User: The target is bacterial 2-amino-4-hydroxy-6-hydroxymethyldihydropteridine pyrophosphokinase.

Target sequence: MKLQIRAYIGLGTNLGNRIENCIKALGLLSAHPEIEVLRCSQWYETEPVDINTSQWFINAVAEIITGLGPEDLVSNLLAIEKAMGRDRLGTKDRPIDLDLLFMEGVLIRTSNHQITKSPNHQIHIPHPRLSTRRFVLVPWAELAPDLLLAPWGKTVSELLAGLSEDSPEVRKLNHQETQDGY

Starting minibinder sequence: SILEALKKERKFLKKILKEIAKIFNKLLEENKGNIEKQKELMNQQFEIQSVFKRQLRVVEALIEEEEKKQ

In silico complex, binder last:
């Protein structure tokens, strides 16, 4: 039987019906026969890091298990982003961003920028930039606070605790705020 | 043949997974603007599809074993 691998997917959106975009993306992810979505974090509203605007993001993390290899999983994430209406590289306003944060026992680059190999020929993924951002670590720590991220030698919760106080604000949405969060 | 029967079962399971996705897409659209209900429906979809995905994995493994007998 095909080996099943635990992975974590980051979700982000600041366009249109933000939470409904995340729900649609998770449904498309779960529609793949080799992907089981186990859990999704609560919704978080986060201060934009690289955009000088008042438009806040909705961020979440999903836990999955899959028999897909890392390249096929990333290809599926890109296909979902395209199906939801925007090329990830073509605009600053995105209906959905889906990022492969981690695959157990795999070390590769999950974006189109670079791939990293360990000296012992083992490959591990955490995303080298997103895995250290508060808007990723807060929802990730909800699901897997004790997950060890080998490149940093720290758990998700330890990385989160080590972030500077100047990091952009991340706050949990409640039921009433999701109705007002147009 | 055994292999033909297994491949037919694989096709059937994949069809079931697509039909489940269609049903839940309709339910999500019918509940547009009700985020709590949409999250509940999404979780129901995950649970139901996981049942058939696990069965599909067994069928795929049996196909692989039958193909090794060539």
């Amino acid at each position: 039987m095909k080996l099943q691998i635990r992975a974590y997917i980051g979700l982000g959106t600041n366009l249109g019906n933000r939470i409904e975009n995340c729900i649609k993306a998770l449904g498309l992810l779960s529609a793949h026969p080799e992907i089981e979505v186990l859990r999704c974090s609560q919704w978080y509203e986060t201060e934009p890091v690289d955009i000088n605007t008042s438009q806040w993001f909705i961020n979440a993390v999903a836990e999955i298990i899959t028999g897909l290899g890392p390249e096929d999983l990333v290809s599926n994430l890109l296909a979902i982003e395209k199906a939801m209406g925007r090329d990830r590289l073509g605009t600053k306003d995105r209906p959905i961003d889906l990022d492969l944060l981690f695959m157990e026992g795999v070390l590769i680059r999950t974006s189109n920028h670079q791939i990293t190999k360990s000296p012992n020929h083992q490959i591990h993924i955490p995303h080298p930039r997103l895995s250290t951002r508060r808007f990723v670590l807060v929802p990730w720590a909800e699901l897997a606070p004790d997950l060890l991220l080998a490149p940093w030698g720290k758990t998700v919760s330890e990385l989160l605790a080590g972030l500077s106080e100047d990091s952009p604000e991340v706050r949990k949405l409640n039921h009433q705020e999701t109705q007002d969060g147009y | 043949s055994i292999l033909e029967a297994l491949k037919k079962e694989r096709k059937f399971l994949k069809k079931i997974l697509k039909e489940i996705a269609k049903i839940f897409n309709k339910l999500l659209e019918e509940n547009k603007g009700n985020i709590e209900k949409q999250k509940e429906l999404m979780n129901q979809q995950f649970e139901i599809q996981s049942v058939f995905k696990r069965q599909l994995r067994v069928v795929e493994a049996l196909i692989e074993e039958e193909e090794k007998k060539q």

Reply: Every statement about binding here rests on a prediction, with structures and outcomes alike computed rather than measured.

User: What does the binder mutation Gln49Leu do in the first round?

Reply: Binder Gln49, in the second helix, hydrogen-bonds to target Ser30. Predicted binding is about the same with leucine, so the starting design remains the parent sequence. Leu49 only grazes Ser30, which suggests that the hydrogen bond is dispensable.

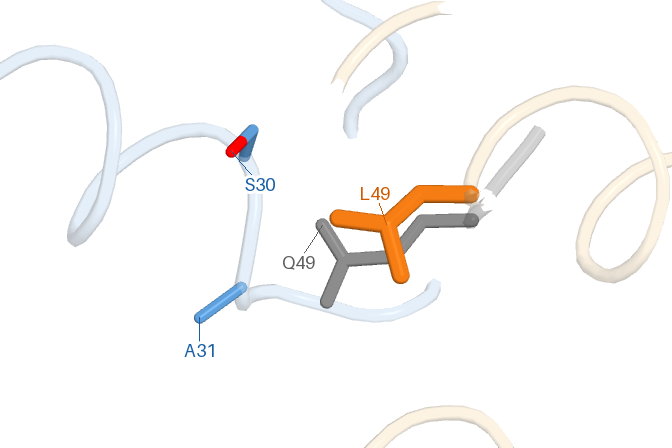
Binder Gln49Leu beside target Ser30 and Ala31, with the old side chain gray, the new one orange and target residues blue. In every panel, a dashed line is a polar contact in that particular model; a bond that most other predictions lack is treated as absent in the text.

User: What about Lys53Ser?

Reply: Binder Lys53, on the same helix, hydrogen-bonds to the backbone of target Ser30, His32 and Ile35 and rests against target Pro33 and Ile35. Serine is expected to reduce affinity sharply and is not kept. No reliable pose emerges, probably because serine is too short to reach the backbone oxygens that receive lysine's hydrogen bonds.

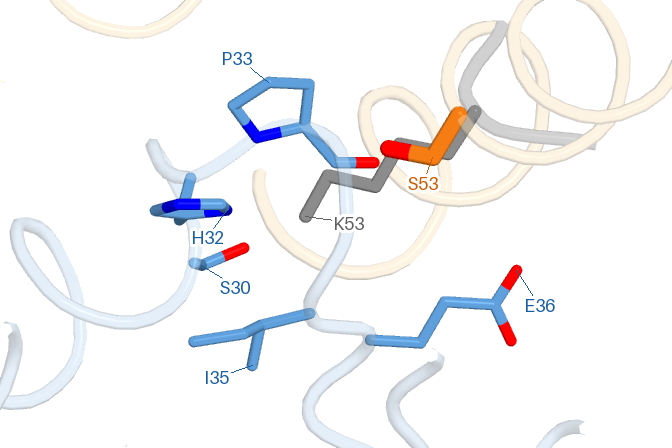
Lys53Ser overlaid on the parent pose, with target Ser30, His32, Pro33, Ile35 and Glu36.

User: How does Gly33Asn fare?

Reply: Gly33, in the loop between the binder's helices, makes a backbone hydrogen bond to target Glu20. Predicted binding hardly changes, and the parent sequence stays. Asn33 loses that bond and just brushes target Asp180, while binder Met42 gains contact with target Trp43. Small gains and losses around the interface may cancel.

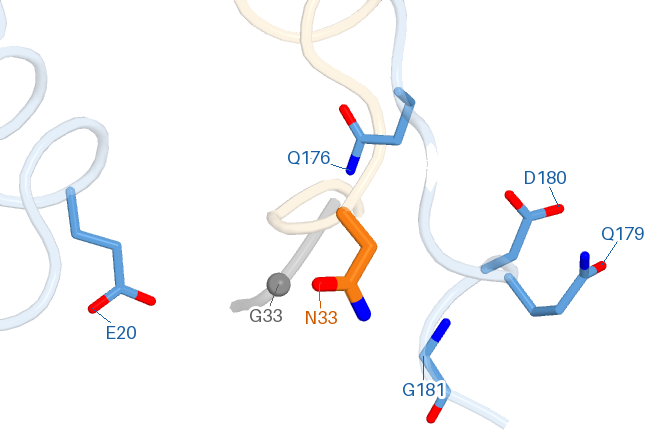
Gly33Asn with target Glu20, Gln176, Gln179, Asp180 and Gly181.

User: And Val58Ile?

Reply: Val58, in the binder's second helix, makes only glancing contact with target Met1. Expected affinity is essentially unchanged, so valine stays. Isoleucine meets Met1 just as lightly, and its extra carbon seems to have little to press against.

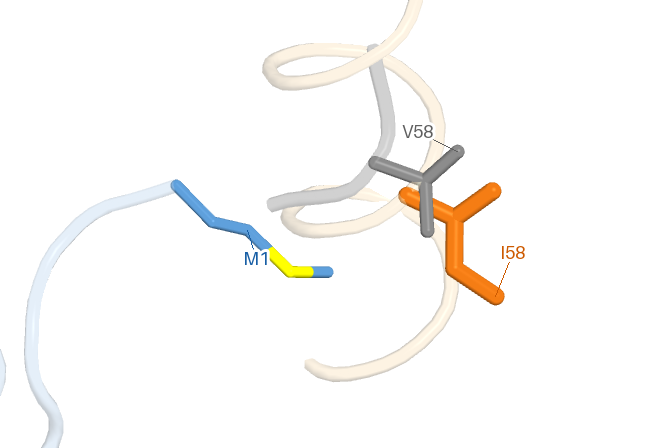
Val58Ile next to target Met1.

User: What happens with Ile35Gln?

Reply: Binder Ile35, early in the second helix, lies against target Ile19 and Glu20. Predicted binding is far weaker with glutamine, and the mutation is dropped. The variant cannot be placed with confidence. A likely reason is that a polar amide makes a poor partner for the hydrophobic side chain of target Ile19.

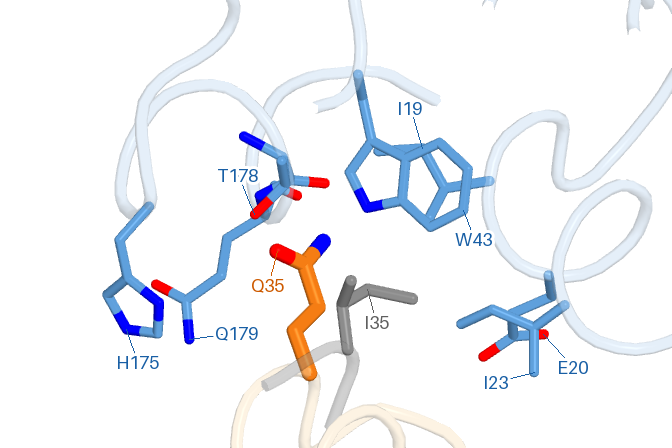
Ile35Gln overlaid on the parent pose, with target residues including Ile19, Glu20, Ile23 and Trp43.

User: What does Glu36Gln do next door?

Reply: Binder Glu36 only skims target His175. The mutation is expected to reduce affinity greatly and is not carried forward. Gln36 has no consistent target contact, and the binder shifts, losing the contacts of its Leu17, Leu28 and Gly33 with target Pro33, Ile23 and Glu20, respectively. The old residue's faint contact does not explain so large an effect.

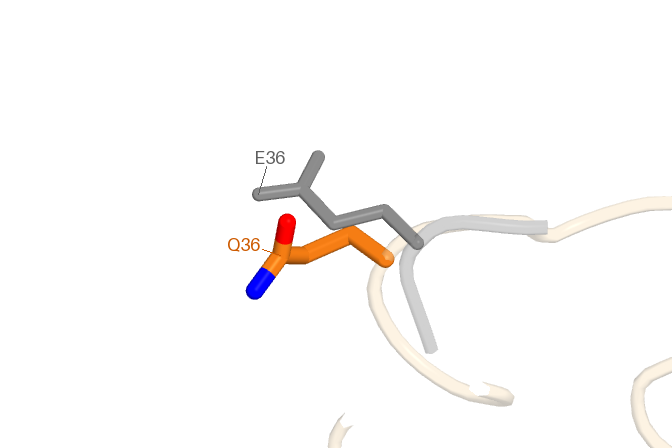
Binder Glu36Gln, with the parent overlaid on the variant's pose and no target residue drawn.

User: How about Arg54Asn?

Reply: Binder Arg54, in the second helix, forms a salt bridge with the target's Glu36. With asparagine, predicted binding is much weaker, so arginine stays. There is no dependable pose to inspect, but a short, neutral side chain presumably cannot stand in for arginine's reach and positive charge.

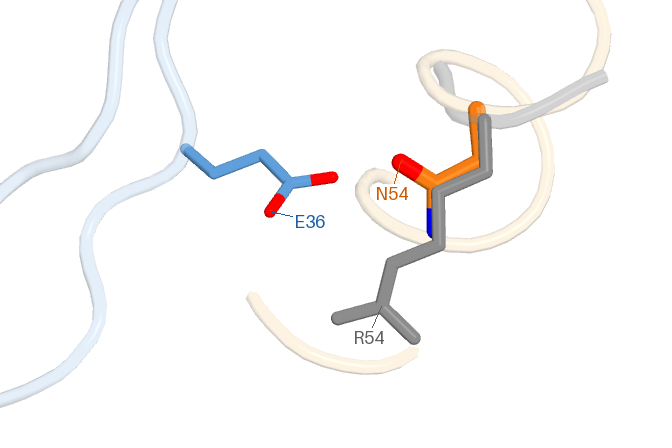
Arg54Asn overlaid on the parent pose, with target Glu36.

User: What comes of Ser50Glu?

Reply: Binder Ser50, one helical turn earlier, sits against target Glu36. A large drop in affinity is predicted, and the parent sequence is retained. The binder adopts a different pose in which Glu50 has no lasting target partner. A larger, negative side chain probably crowds or repels the target's glutamate.

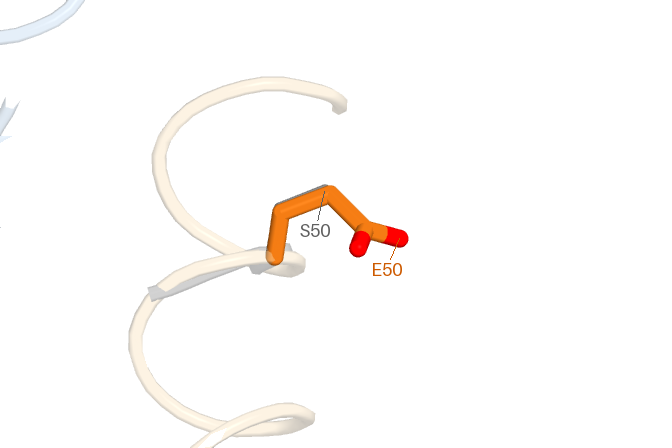
Ser50Glu, with the parent overlaid on the variant's pose and no target residue drawn.

User: Back at binder position 53, what does Lys53Ile give?

Reply: Lysine here bonds to the backbone of target Ser30, His32 and Ile35 and leans on target Pro33. Predicted binding is far weaker with isoleucine, which is set aside. As with serine, no convincing pose is found. Neither a small polar residue nor a hydrophobic one substitutes, pointing to a need for lysine's long chain and charged, hydrogen-bonding tip.

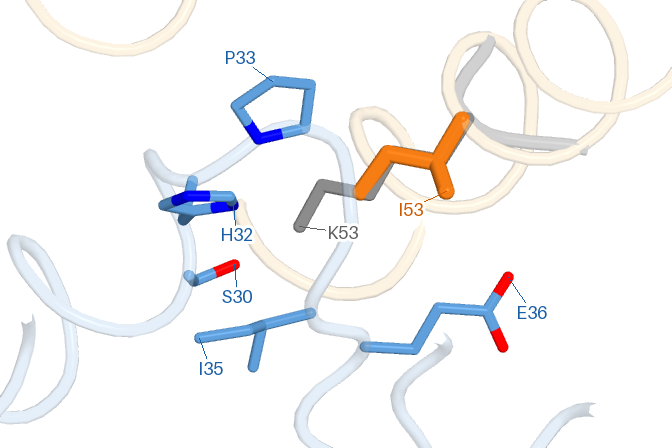
Lys53Ile overlaid on the parent pose, with target Ser30, His32, Pro33, Ile35 and Glu36.

User: And Glu36Arg in the binder?

Reply: This again replaces the glutamate that lightly touches target His175. Arginine is expected to reduce affinity severely, so it is not adopted. The binder's placement becomes uncertain. Both replacements at this position remove a negative charge, which may be what matters, although the contacts do not show why.

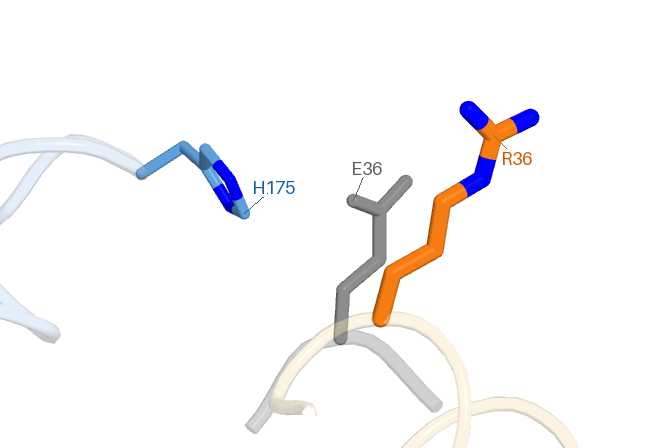
Binder Glu36Arg overlaid on the parent pose, with target His175.

User: What does the round with Arg54Leu show?

Reply: Binder Arg54 pairs its charge with target Glu36. Leucine makes predicted binding much weaker, and the parent sequence stands. No trustworthy pose results. Leucine generally suits helices well, yet it fares as poorly as asparagine, so the missing positive charge is the likelier shared cause.

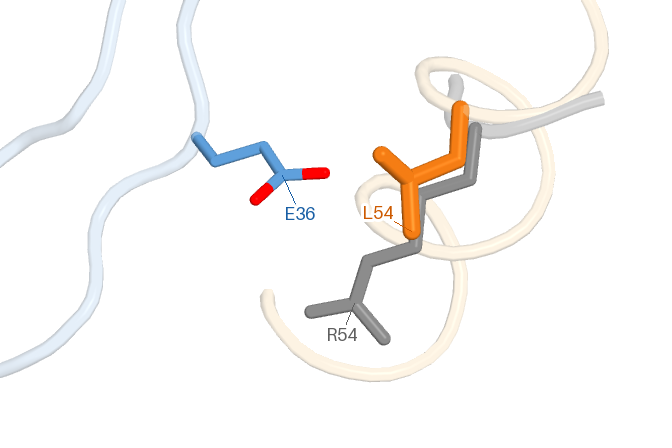
Arg54Leu overlaid on the parent pose, with target Glu36.

User: How does Lys39Trp fare?

Reply: Binder Lys39, in the second helix, rests on target Trp43. Predicted binding is stronger with tryptophan, and this variant becomes the parent sequence. Trp39 touches target Cys40 as well as Trp43, and binder Lys53 picks up contact with target Glu36. The broad aromatic ring probably covers this nonpolar patch of the target's strand better than a thin, charged lysine.

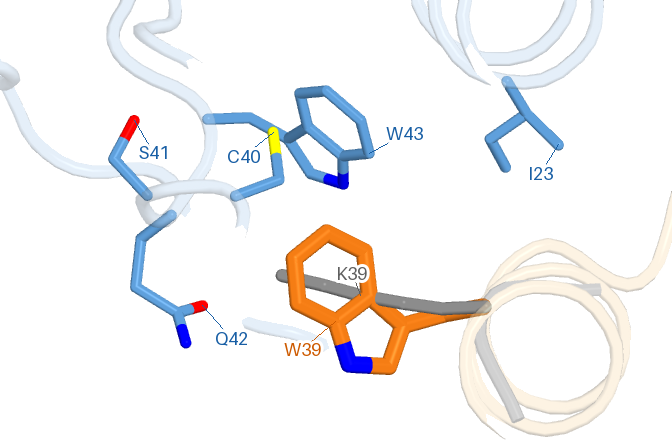
Lys39Trp with target Ile23, Cys40, Ser41, Gln42 and Trp43.

User: What about Leu56Thr on that background?

Reply: Binder Leu56, in the second helix, only grazes target Pro33. Threonine is expected to reduce affinity, so leucine stays. Thr56 has no stable target contact, and the pose shifts. Binder Trp39 gains hydrogen bonds to the backbone of target Cys40 and Ser41, but binder Leu17 leaves target Pro33, and binder Gly33 and Ile35 lose target Glu20. Threonine is less suited to helices and may disturb the shape that holds these contacts in line.

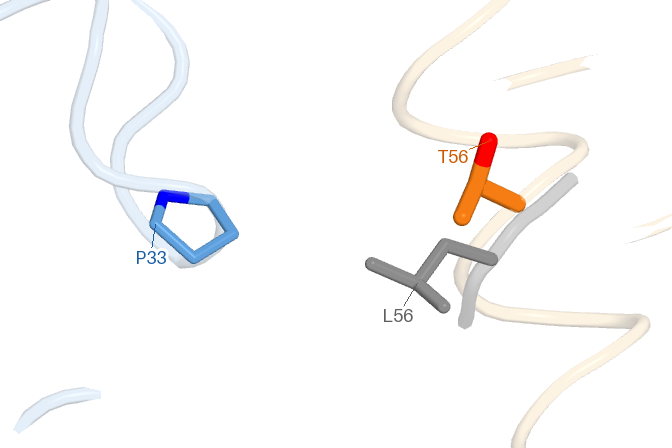
Leu56Thr with target Pro33.

User: What happens with Met42Leu?

Reply: Binder Met42, in the second helix, lies against Ile23, Leu26 and Gly27 of a target helix. Leucine is expected to enhance affinity and joins Trp39 in the parent sequence. Leu42 keeps the contacts with Ile23 and Leu26, while binder Ile35 gains target Gln176 and binder Trp39 loses target Cys40. The contacts alone do not explain the gain, but the less flexible leucine may settle onto this hydrophobic surface at a lower cost.

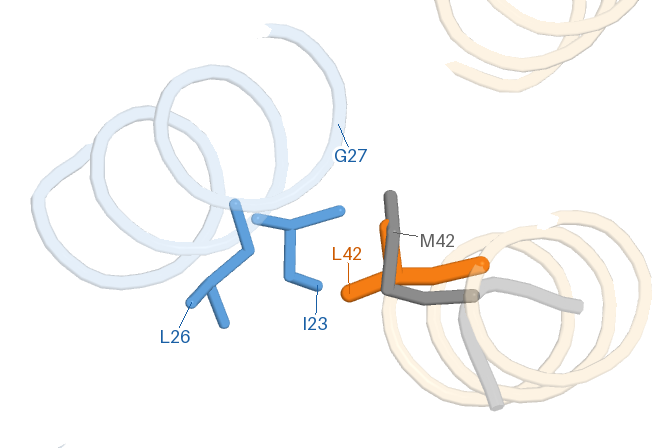
Met42Leu with target Ile23, Leu26 and Gly27.

User: And Gln45Tyr?

Reply: Binder Gln45, a turn further along, hydrogen-bonds to the backbone of target Gly27. Predicted binding stays about level, and glutamine is retained. Tyrosine preserves the bond and lays its ring against target Gly27 and Ser30. Losses elsewhere may offset this, including the salt bridge between binder Glu29 and target Lys24.

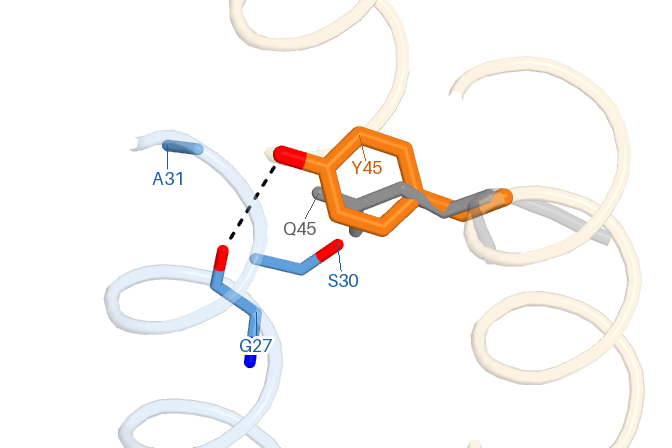
Gln45Tyr with target Gly27, Ser30 and Ala31.

User: What does Ile35Leu do?

Reply: Binder Ile35 now contacts target Ile19, Glu20 and Gln176. No appreciable change in affinity is predicted, so the parent sequence holds. Leu35 keeps Ile19 and Glu20 and trades Gln176 for target Thr178. Taken with the glutamine result, this suggests that hydrophobic character matters more here than exact branching.

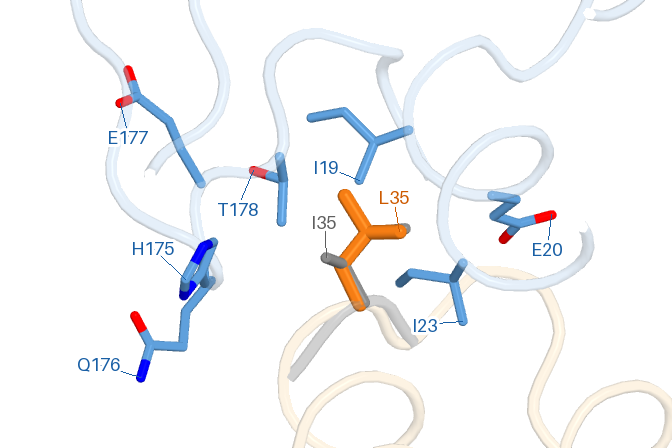
Ile35Leu with target residues including Ile19, Glu20, Gln176 and Thr178.

User: How about Gln49Thr?

Reply: Binder Gln49 still hydrogen-bonds to target Ser30. Predicted binding is much the same with threonine, which is not taken forward. Thr49 scarcely reaches Ser30, so, as with leucine, that bond appears optional. The salt bridge from binder Arg54 to target Glu36 also drops out, hinting that a nearby positive charge may count for more than one exact pairing.

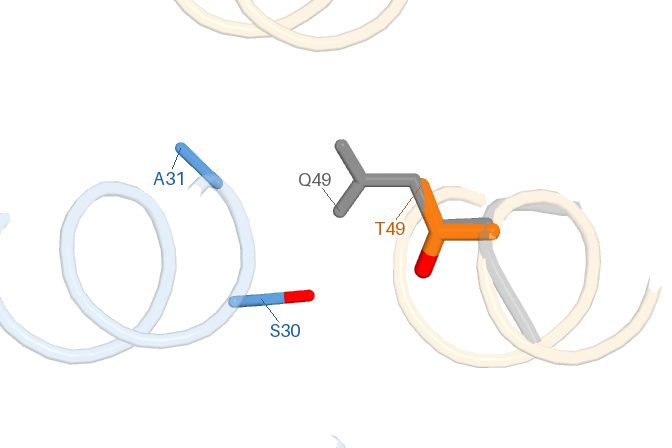
Gln49Thr with target Ser30 and Ala31.

User: What is the effect of Ala61Glu?

Reply: Ala61, late in the binder's second helix, touches target Met1. Expected affinity barely moves, and alanine stays. Glu61 makes the same contact, so this edge of the interface probably has room for a larger, charged residue.

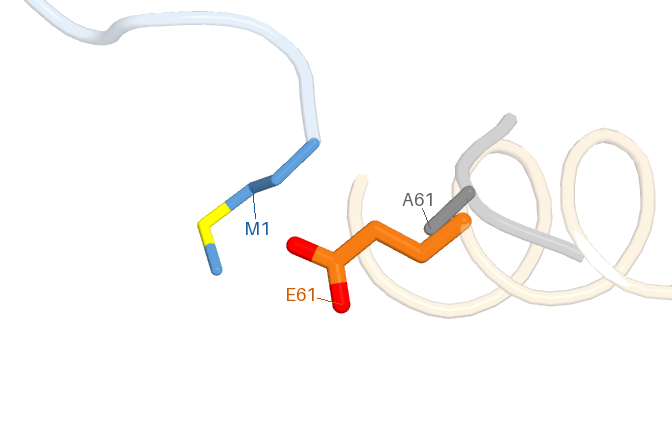
Ala61Glu next to target Met1.

User: Which design ranks best overall?

Reply: It is Lys39Trp+Met42Leu, whose predicted binding is far stronger than that of the starting design and whose interface is modelled with confidence.

Final sequence: SILEALKKERKFLKKILKEIAKIFNKLLEENKGNIEKQWELLNQQFEIQSVFKRQLRVVEALIEEEEKKQ

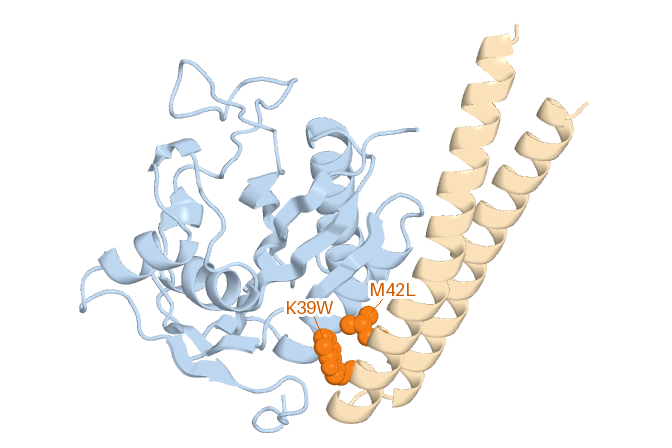
The whole final complex, with the target pale blue, the binder pale orange and binder Trp39 and Leu42 as orange spheres.

User: What does this target want from a binder?

Reply: The predictions favor a helix that presents a hydrophobic stretch followed by a positively charged one. In the first, binder position 35 suits isoleucine or leucine against target Ile19, position 39 prefers tryptophan to lysine against target Trp43, and position 42 prefers leucine to methionine against target Ile23 and Leu26. Binder Phe46 extends this surface, although no round tests it.

In the second, they favor binder Lys53 reaching the backbone of target Ser30, His32 and Ile35, with binder Arg54 and a small Ser50 beside target Glu36. Binder Arg57, also untested, pairs with the same glutamate. Binder positions 33, 45, 49, 58 and 61 tolerate the replacements tried without a clear predicted gain.

The changes to avoid in the binder, by these predictions, are a polar residue at 35, an acid at 50 and loss of the long basic side chain at 53 or 54. Binder Glu36 and Leu56 are also best left in place, since replacing either weakens predicted binding even though they touch little of the target.